# Nanobody mutations against a putative Cytophagales copper/potassium-transporting ATPase

Target, the putative ATPase (possibly a single domain): MKTHTFEHTNIKCAACEEKIQGAFAQEARIDSFQVDLQHADRPLTVQTGDNMTTEEVSNLIYKAGYEAKPAKKGLFKKLFNK

Starting nanobody, numbered sequentially like the target: QVKLEESGGGSVQAGGSLRLSCAASGHSFSNKIMGWFRQVPGKEREGVARIYTGVGVTWYADSVRDRFTISQDNAKNTVYLQMNSLKLEDTAIYYCTLGNFKLRPGEEPERVWGQGTQVTVSS

A model of the two together, with the target as the first chain:
Amino acid sequence: MKTHTFEHTNIKCAACEEKIQGAFAQEARIDSFQVDLQHADRPLTVQTGDNMTTEEVSNLIYKAGYEAKPAKKGLFKKLFNK
Amino acid sequence: QVKLEESGGGSVQAGGSLRLSCAASGHSFSNKIMGWFRQVPGKEREGVARIYTGVGVTWYADSVRDRFTISQDNAKNTVYLQMNSLKLEDTAIYYCTLGNFKLRPGEEPERVWGQGTQVTVSS
Repeated sequence: MKTHTFEHTNIKCAACEEKIQGAFAQEARIDSFQVDLQHADRPLTVQTGDNMTTEEVSNLIYKAGYEAKPAKKGLFKKLFNK
Repeated sequence: QVKLEESGGGSVQAGGSLRLSCAASGHSFSNKIMGWFRQVPGKEREGVARIYTGVGVTWYADSVRDRFTISQDNAKNTVYLQMNSLKLEDTAIYYCTLGNFKLRPGEEPERVWGQGTQVTVSS
């Protein structure tokens, strides 16, 4: 199982989350997801099988009408402010 | 702990039909994603069909679309896979799965797998 993290999204409301849920339900490689609507950046995590890339997840988000910025990886992530 | 009870597998001639059942116990049946994956020995598991029990949204692999139908009986915590017009390439072990799809705050990802049931299609 692979976790994809998007630190910034424009998924702003419950209705937006339901659209994303509907789009993700169409992709069998997606196991689960969570959007934090209470955080100003509306971060999103998505759990998938190992055969799905973060770019493919990003493409599904875009097709649903939304945008998500993948989390930066490596050393500087530890210094990233919440 | 959630347990899955699978049934309905077996052998059938090409063109025939089978109905798989998967009953879930020990959980609320709402707000889950259930369905089947299948695996041919030596190959990766592939998704076959799934249903989001909260809203009834379904998904099917292209290879089974229009031949297989997934449905739910929420009173029995059971999903069904009706497999029509079966082909030789549908031969596989079919695994029922259940998972939480939209995670609530503090909820961890979960996926439960059945033991698998053999489906064999012969000419």

All structures and outcomes described here were predicted computationally and remain unverified by experiment.

## Step 1: p.Val55Leu/p.Arg111Lys

As a result of p.Val55Leu/p.Arg111Lys, predicted affinity rose, and this became the working design. In CDR2, Leu55 grazed target Gln21 and Gly22, where valine had made no steady contact. In CDR3, Lys111 preserved arginine's salt bridge to target Asp31. These small changes did not clearly explain the gain.

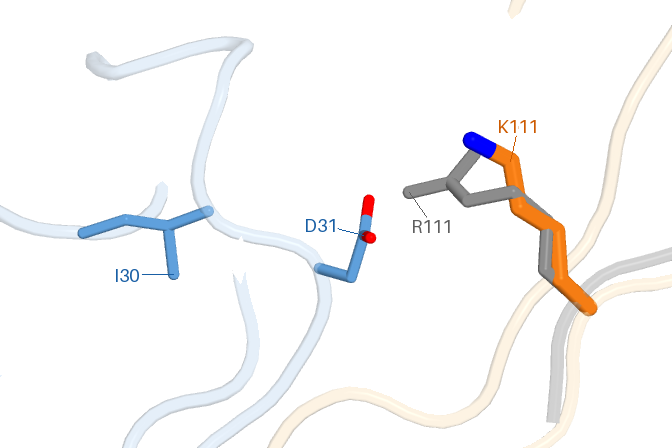
p.Arg111Lys near target Ile30 and Asp31, with the old side chain gray, the new one orange and target residues blue. Each close-up shows one of several predicted models, with close polar atoms joined by dashes; the description keeps to bonds found in a majority of the models.

## Step 2: p.Leu103Arg/p.Pro105Val

When p.Leu103Arg/p.Pro105Val was introduced, modelled binding weakened, and the pair was dropped. CDR3 Arg103 kept leucine's backbone pairing with target Phe33 and added hydrogen bonds to target Ser32 and Thr45. Val105 packed against target Gln34 and Asp36. The added contacts may not have repaid partly burying a charge and losing proline's rigidity.

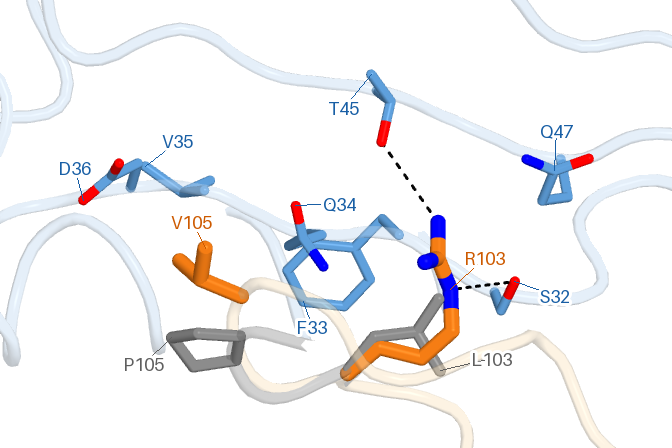
p.Leu103Arg/p.Pro105Val beside target Ser32 through Asp36 and Thr45.

## Step 3: p.Asn100His/p.Lys102Phe/p.Pro109Met

Predicted affinity with p.Asn100His/p.Lys102Phe/p.Pro109Met fell far below the working design's. His100 stayed peripheral, Phe102 added target Gln21 to lysine's contacts, and residue 109 moved from target Gln47 to Asp31. Binder Phe101 and Leu103 lost packing against target Ser32 and Phe33 respectively, suggesting that the bulkier CDR3 fitted that strand poorly.

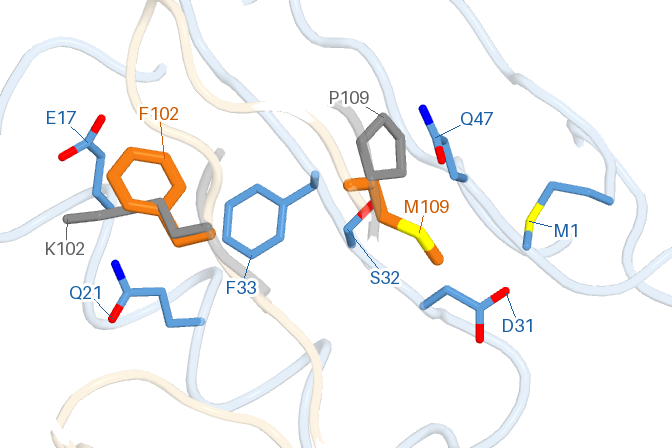
p.Lys102Phe/p.Pro109Met with target Glu17, Gln21, Asp31, Phe33 and Gln47.

## Step 4: p.Tyr52Phe/p.Phe101Met/p.Pro105Tyr

The computed effect of p.Tyr52Phe/p.Phe101Met/p.Pro105Tyr was a large reduction in binding. Phe101 had bridged the target's helix (Gln21, Phe24, Ala25) and strand (Asp31 through Phe33); methionine lost Asp31 and Ser32. Phe52 lacked the hydroxyl for tyrosine's hydrogen bond to target Gln21, and Tyr105 found no steady partner.

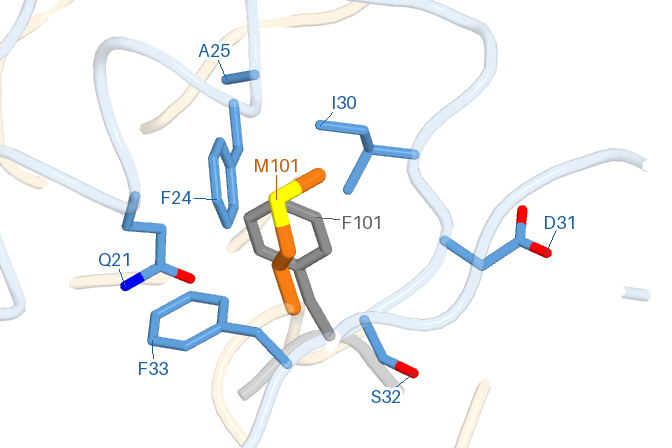
p.Phe101Met among target Gln21, Phe24, Ala25 and Ile30 through Phe33.

## Step 5: p.Phe101Gly/p.Leu103Tyr

Introducing p.Phe101Gly/p.Leu103Tyr sharply lowered predicted binding. Gly101 retained the backbone hydrogen bond to target Phe33 but none of the ring's packing, probably leaving a cavity. Tyr103's new hydrogen bonds to target Thr45 and Gln47 apparently could not compensate.

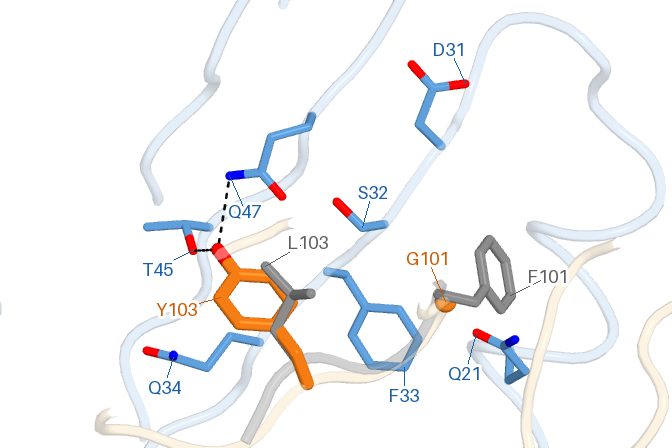
p.Phe101Gly/p.Leu103Tyr with target Gln21, Phe33, Thr45 and Gln47.

## Step 6: p.Ile33Leu/p.Gly54Lys/p.Lys102Val

Applied to this binder, p.Ile33Leu/p.Gly54Lys/p.Lys102Val was predicted to benefit binding and was carried forward. Lys54 gave a previously idle CDR2 position a salt bridge to target Glu18 and a hydrogen bond to target Gln21, while binder Tyr52 lost its own bond to Gln21. Leu55 now packed against both helix residues. CDR1 Leu33 reached target Asp31, and Val102 traded target Glu17 for Gln21. Charge complementarity plausibly helped, though no mutation was isolated.

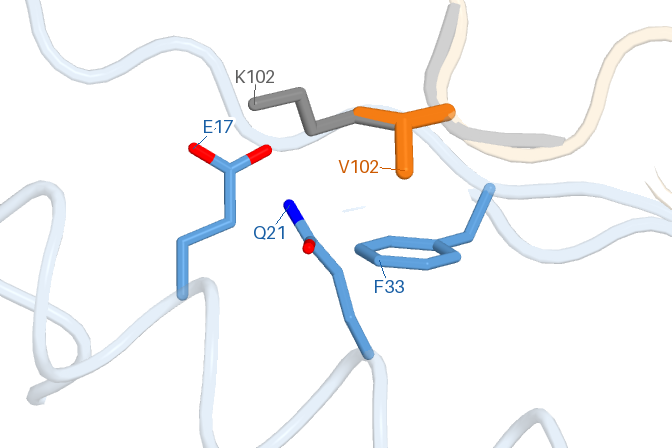
p.Lys102Val beside target Glu17, Gln21 and Phe33.

## Step 7: p.Lys54Tyr/p.Val57Gln/p.Phe101Asn

With p.Lys54Tyr/p.Val57Gln/p.Phe101Asn, expected affinity dropped steeply, and the complex could not be modelled reliably. The mutations removed the charge facing target Glu18, the valine against target Ala25 and Gln26, and the central aromatic ring. Any of these could have mattered.

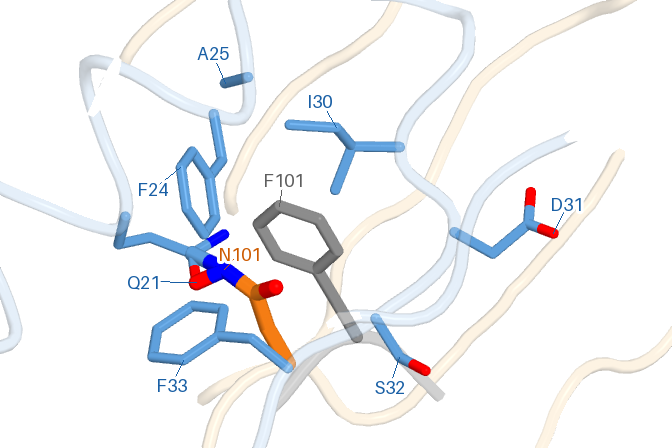
p.Phe101Asn with target Gln21, Phe24, Ala25 and Phe33.

## Step 8: p.Leu33Thr/p.Leu103Ile/p.Pro105Asn

When p.Leu33Thr/p.Leu103Ile/p.Pro105Asn entered the working design, predicted binding weakened greatly. Thr33 only brushed target Asp31, Ile103 kept leucine's partners, and Asn105 stayed marginal. Binder Arg50, Leu55 and Trp59 lost contacts along the target helix, hinting at a shifted fit, but the size of the decline was not well explained.

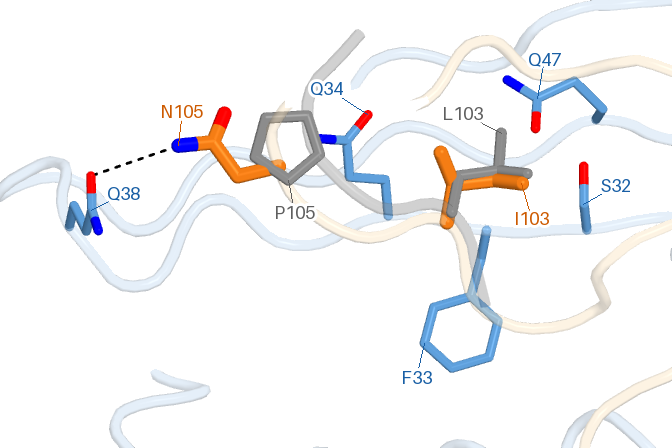
p.Leu103Ile/p.Pro105Asn near target Ser32, Phe33, Gln34 and Gln38.

## Step 9: p.Val102Tyr/p.Leu103Thr

Modelled affinity for p.Val102Tyr/p.Leu103Thr showed a large decline. Tyr102 spread across more target surface and hydrogen-bonded to target Glu17. Thr103 hydrogen-bonded to target Gln34 but lost leucine's packing along the strand, while binder Phe101 left target Gln21. The new polar contacts seemed a poor exchange for that packing.

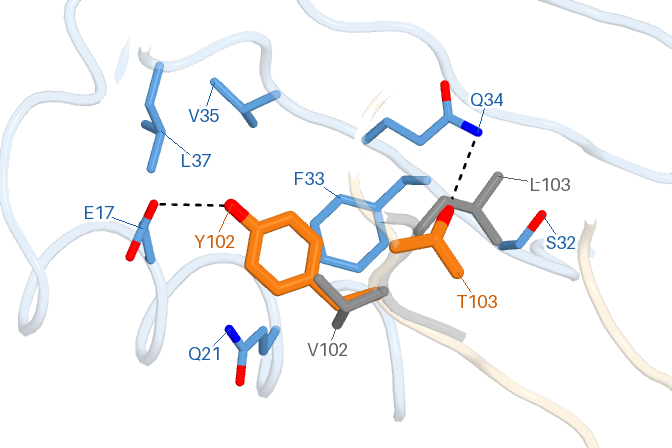
p.Val102Tyr/p.Leu103Thr with target Glu17, Gln21 and Ser32 through Val35.

## Step 10: p.Arg50Asn/p.Arg104Tyr

Under p.Arg50Asn/p.Arg104Tyr, predicted target engagement was reduced. CDR2 Arg50 had hydrogen-bonded to the backbone of target Phe24, Ala25, Glu27 and Ile30, where the helix ends in a loop. Exposed carbonyls at such a site suit a long, positive donor, and the shorter asparagine lost these bonds. Tyr104 also lost its position's backbone hydrogen bond to target Gln34.

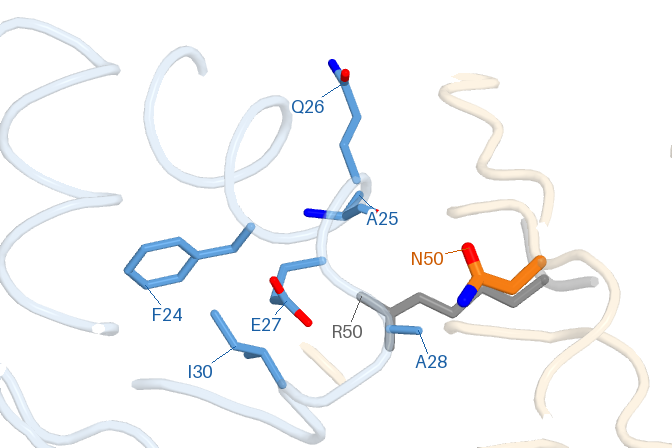
p.Arg50Asn beside target Phe24 through Ala28 and Ile30.

## Step 11: p.Gly56Asp/p.Pro105Arg

Introducing p.Gly56Asp/p.Pro105Arg raised predicted binding, and both mutations joined the working design. Asp56 made no steady target contact, Arg105 grazed target Gln34 as proline had, and binder Trp59 lost packing against target Gln26. The contacts did not account for the gain; loop shape or longer-range electrostatics may have contributed.

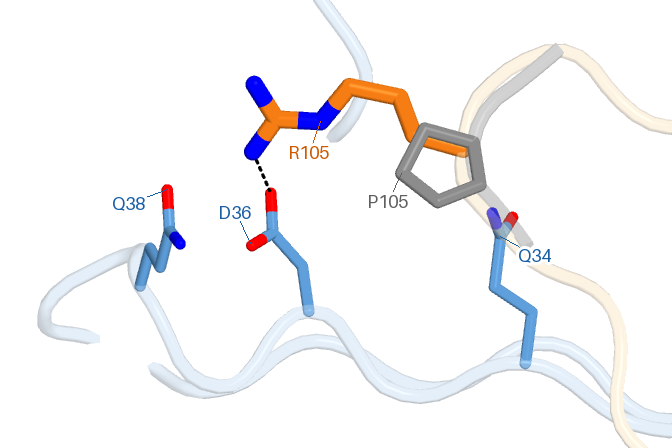
p.Pro105Arg near target Gln34, Asp36 and Gln38.

## Step 12: p.Tyr52Gln/p.Val102Leu

In this binder, p.Tyr52Gln/p.Val102Leu was predicted to be detrimental to binding. Leu102 added target Glu17, but Gln52 lost tyrosine's packing against target Gln21. Neighboring Lys54 and Leu55 also loosened their hold on the helix, suggesting that the ring had supported CDR2.

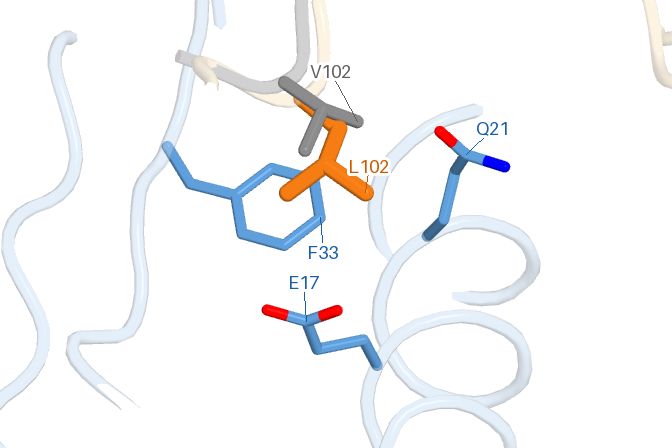
p.Val102Leu with target Glu17, Gln21 and Phe33.

## Step 13: p.Glu108Lys/p.Glu110Tyr

As a result of p.Glu108Lys/p.Glu110Tyr, predicted affinity was neither gained nor lost, and the working design was retained. Neither CDR3 position steadily touched the target before or after, which probably explained why even a charge reversal was tolerated.

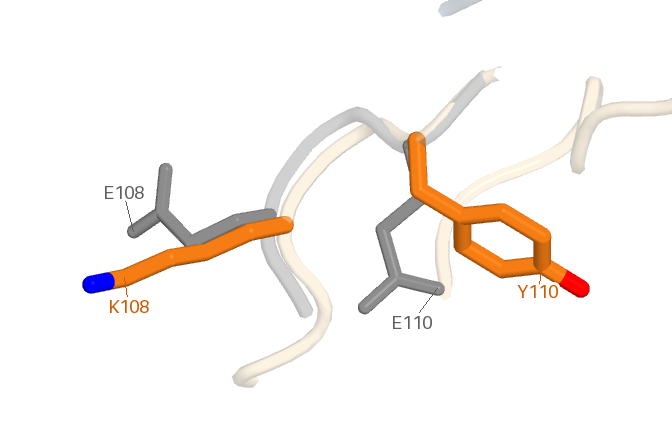
p.Glu108Lys/p.Glu110Tyr, with no target residue close enough to draw.

## Step 14: p.Arg50Met/p.Asn100Thr/p.Phe101Ile

When p.Arg50Met/p.Asn100Thr/p.Phe101Ile was introduced, expected binding was much weaker and no dependable binding arrangement emerged. Asn100 had been peripheral, so the likelier causes were methionine's inability to replace Arg50's hydrogen bonds and isoleucine's inability to match Phe101's broad ring.

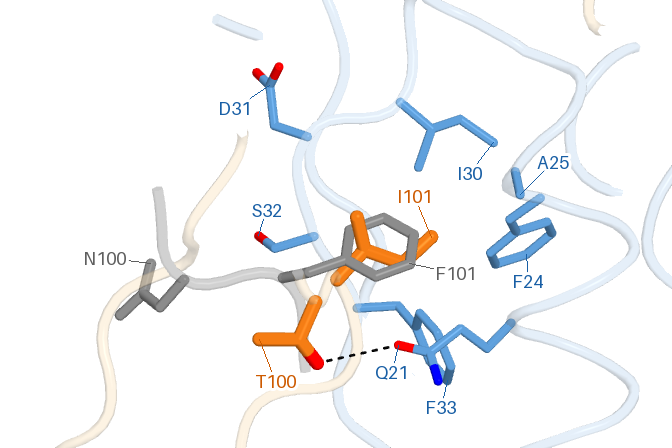
p.Asn100Thr/p.Phe101Ile with target Gln21, Phe24 and Ile30 through Phe33.

## Step 15: p.Leu55Gly/p.Arg105Pro/p.Lys111Arg

Computed affinity for p.Leu55Gly/p.Arg105Pro/p.Lys111Arg lay well below the working design's. Gly55 lost leucine's packing against target Glu18 and Gln21, and binder Lys54 lost its hydrogen bond to Gln21. Pro105 remained marginal. Arg111 restored the salt bridge to target Asp31, which Lys111 had by then lost, but this did not rescue the design.

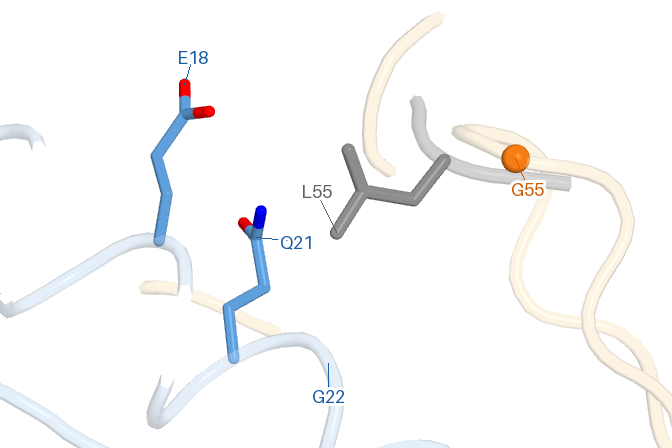
p.Leu55Gly beside target Glu18, Gln21 and Gly22.

## Step 16: p.Arg50His/p.Arg105Asn/p.Pro109Lys

The predicted effect of p.Arg50His/p.Arg105Asn/p.Pro109Lys was greatly reduced engagement. Of arginine's backbone partners, His50 kept only target Ala25, again suggesting that reach mattered. Asn105 made no steady contact, and binder Arg104 lost its backbone bond to target Gln34. Lys109 still packed against target Gln47.

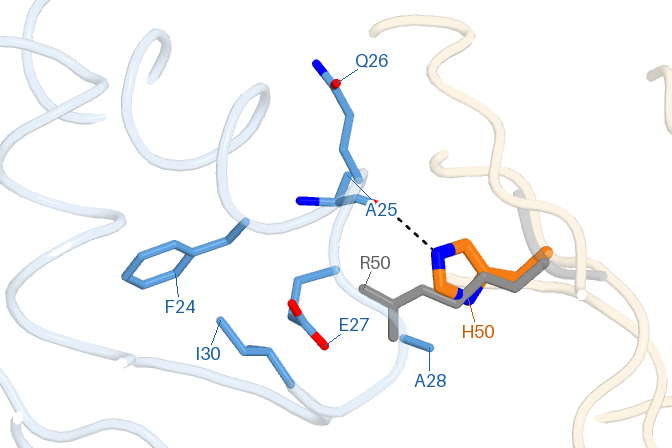
p.Arg50His with target Phe24 through Ala28 and Ile30.

## Step 17: p.Tyr52Asn/p.Phe101Tyr

Introducing p.Tyr52Asn/p.Phe101Tyr lowered modelled binding substantially. Tyr101 hydrogen-bonded to the backbone of target Phe24 and Ala25, while binder Arg50 lost those same partners, so the added hydroxyl may have competed with it. Asn52 also gave up most of tyrosine's packing against target Gln21 and Ala25.

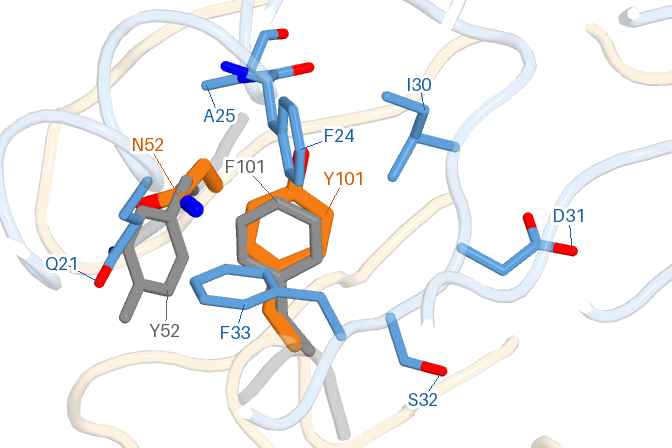
p.Tyr52Asn/p.Phe101Tyr among target Gln21, Phe24, Ala25 and Phe33.

## Step 18: p.Leu55Tyr/p.Arg104Asn

Applied to the working design, p.Leu55Tyr/p.Arg104Asn was predicted to be strongly detrimental to binding. Tyr55 left target Glu18 for Gly22 and Ala25, possibly crowding binder Val57, which lost its contact with Ala25. Asn104 kept the backbone bond to target Gln34 but removed a positive charge.

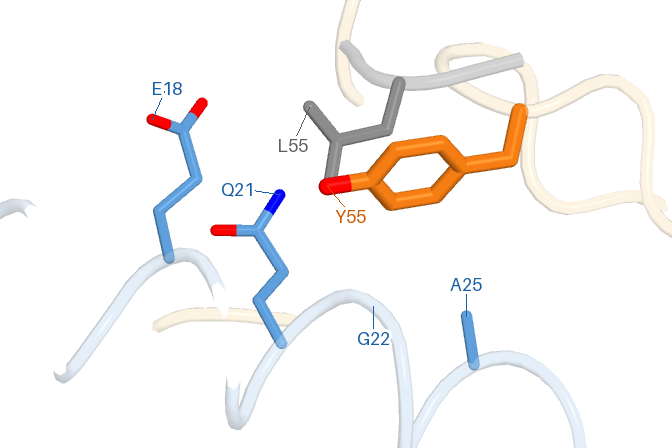
p.Leu55Tyr with target Glu18, Gln21, Gly22 and Ala25.

## The final design

The best design came from step 11 and carried p.Ile33Leu/p.Gly54Lys/p.Val55Leu/p.Gly56Asp/p.Lys102Val/p.Pro105Arg/p.Arg111Lys. It was predicted to bind far better than the starting nanobody, with a confidently modelled interface.

Final sequence: QVKLEESGGGSVQAGGSLRLSCAASGHSFSNKLMGWFRQVPGKEREGVARIYTKLDVTWYADSVRDRFTISQDNAKNTVYLQMNSLKLEDTAIYYCTLGNFVLRRGEEPEKVWGQGTQVTVSS

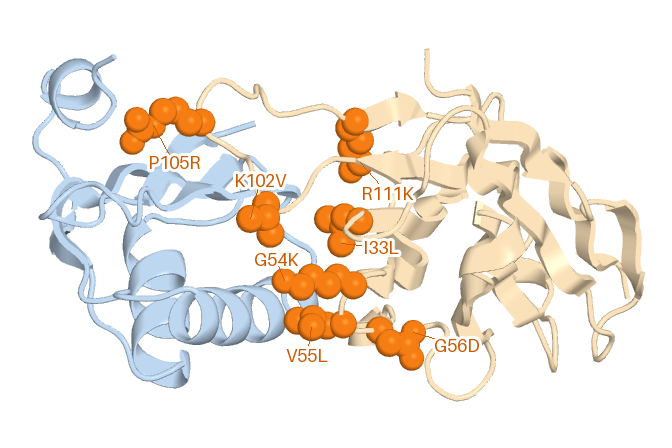
The final complex, with the target pale blue, the binder pale orange and side chains differing from the start as orange spheres.

## What this target wants from a binder

The predictions favored a binder that held the target's helix with CDR2 and its adjacent strand with CDR3. Binder Phe101 joined these surfaces, and every design replacing it fared far worse. Arg50 supplied long-reaching hydrogen bonds to the target backbone at the helix end.

Along the helix, the favored binder residues were aromatic Tyr52, positive Lys54 facing target Glu18, medium-sized hydrophobic Leu55, and compact Val57, with Trp59 against target Ala28. Along the strand, the predictions favored small Val102, hydrophobic Leu103, and backbone hydrogen bonds from binder positions 101, 103 and 104 to target Phe33 and Gln34. Asp56 and Arg105 were favored together for unclear reasons, while positions 108 and 110 appeared tolerant.

The predictions argued against shortening Arg50, replacing either the Phe101 or Tyr52 ring, placing bulky aromatics at 55 or 102, and trading Leu103's packing for polar contacts. Because mutations always came in groups, these preferences remained inferences.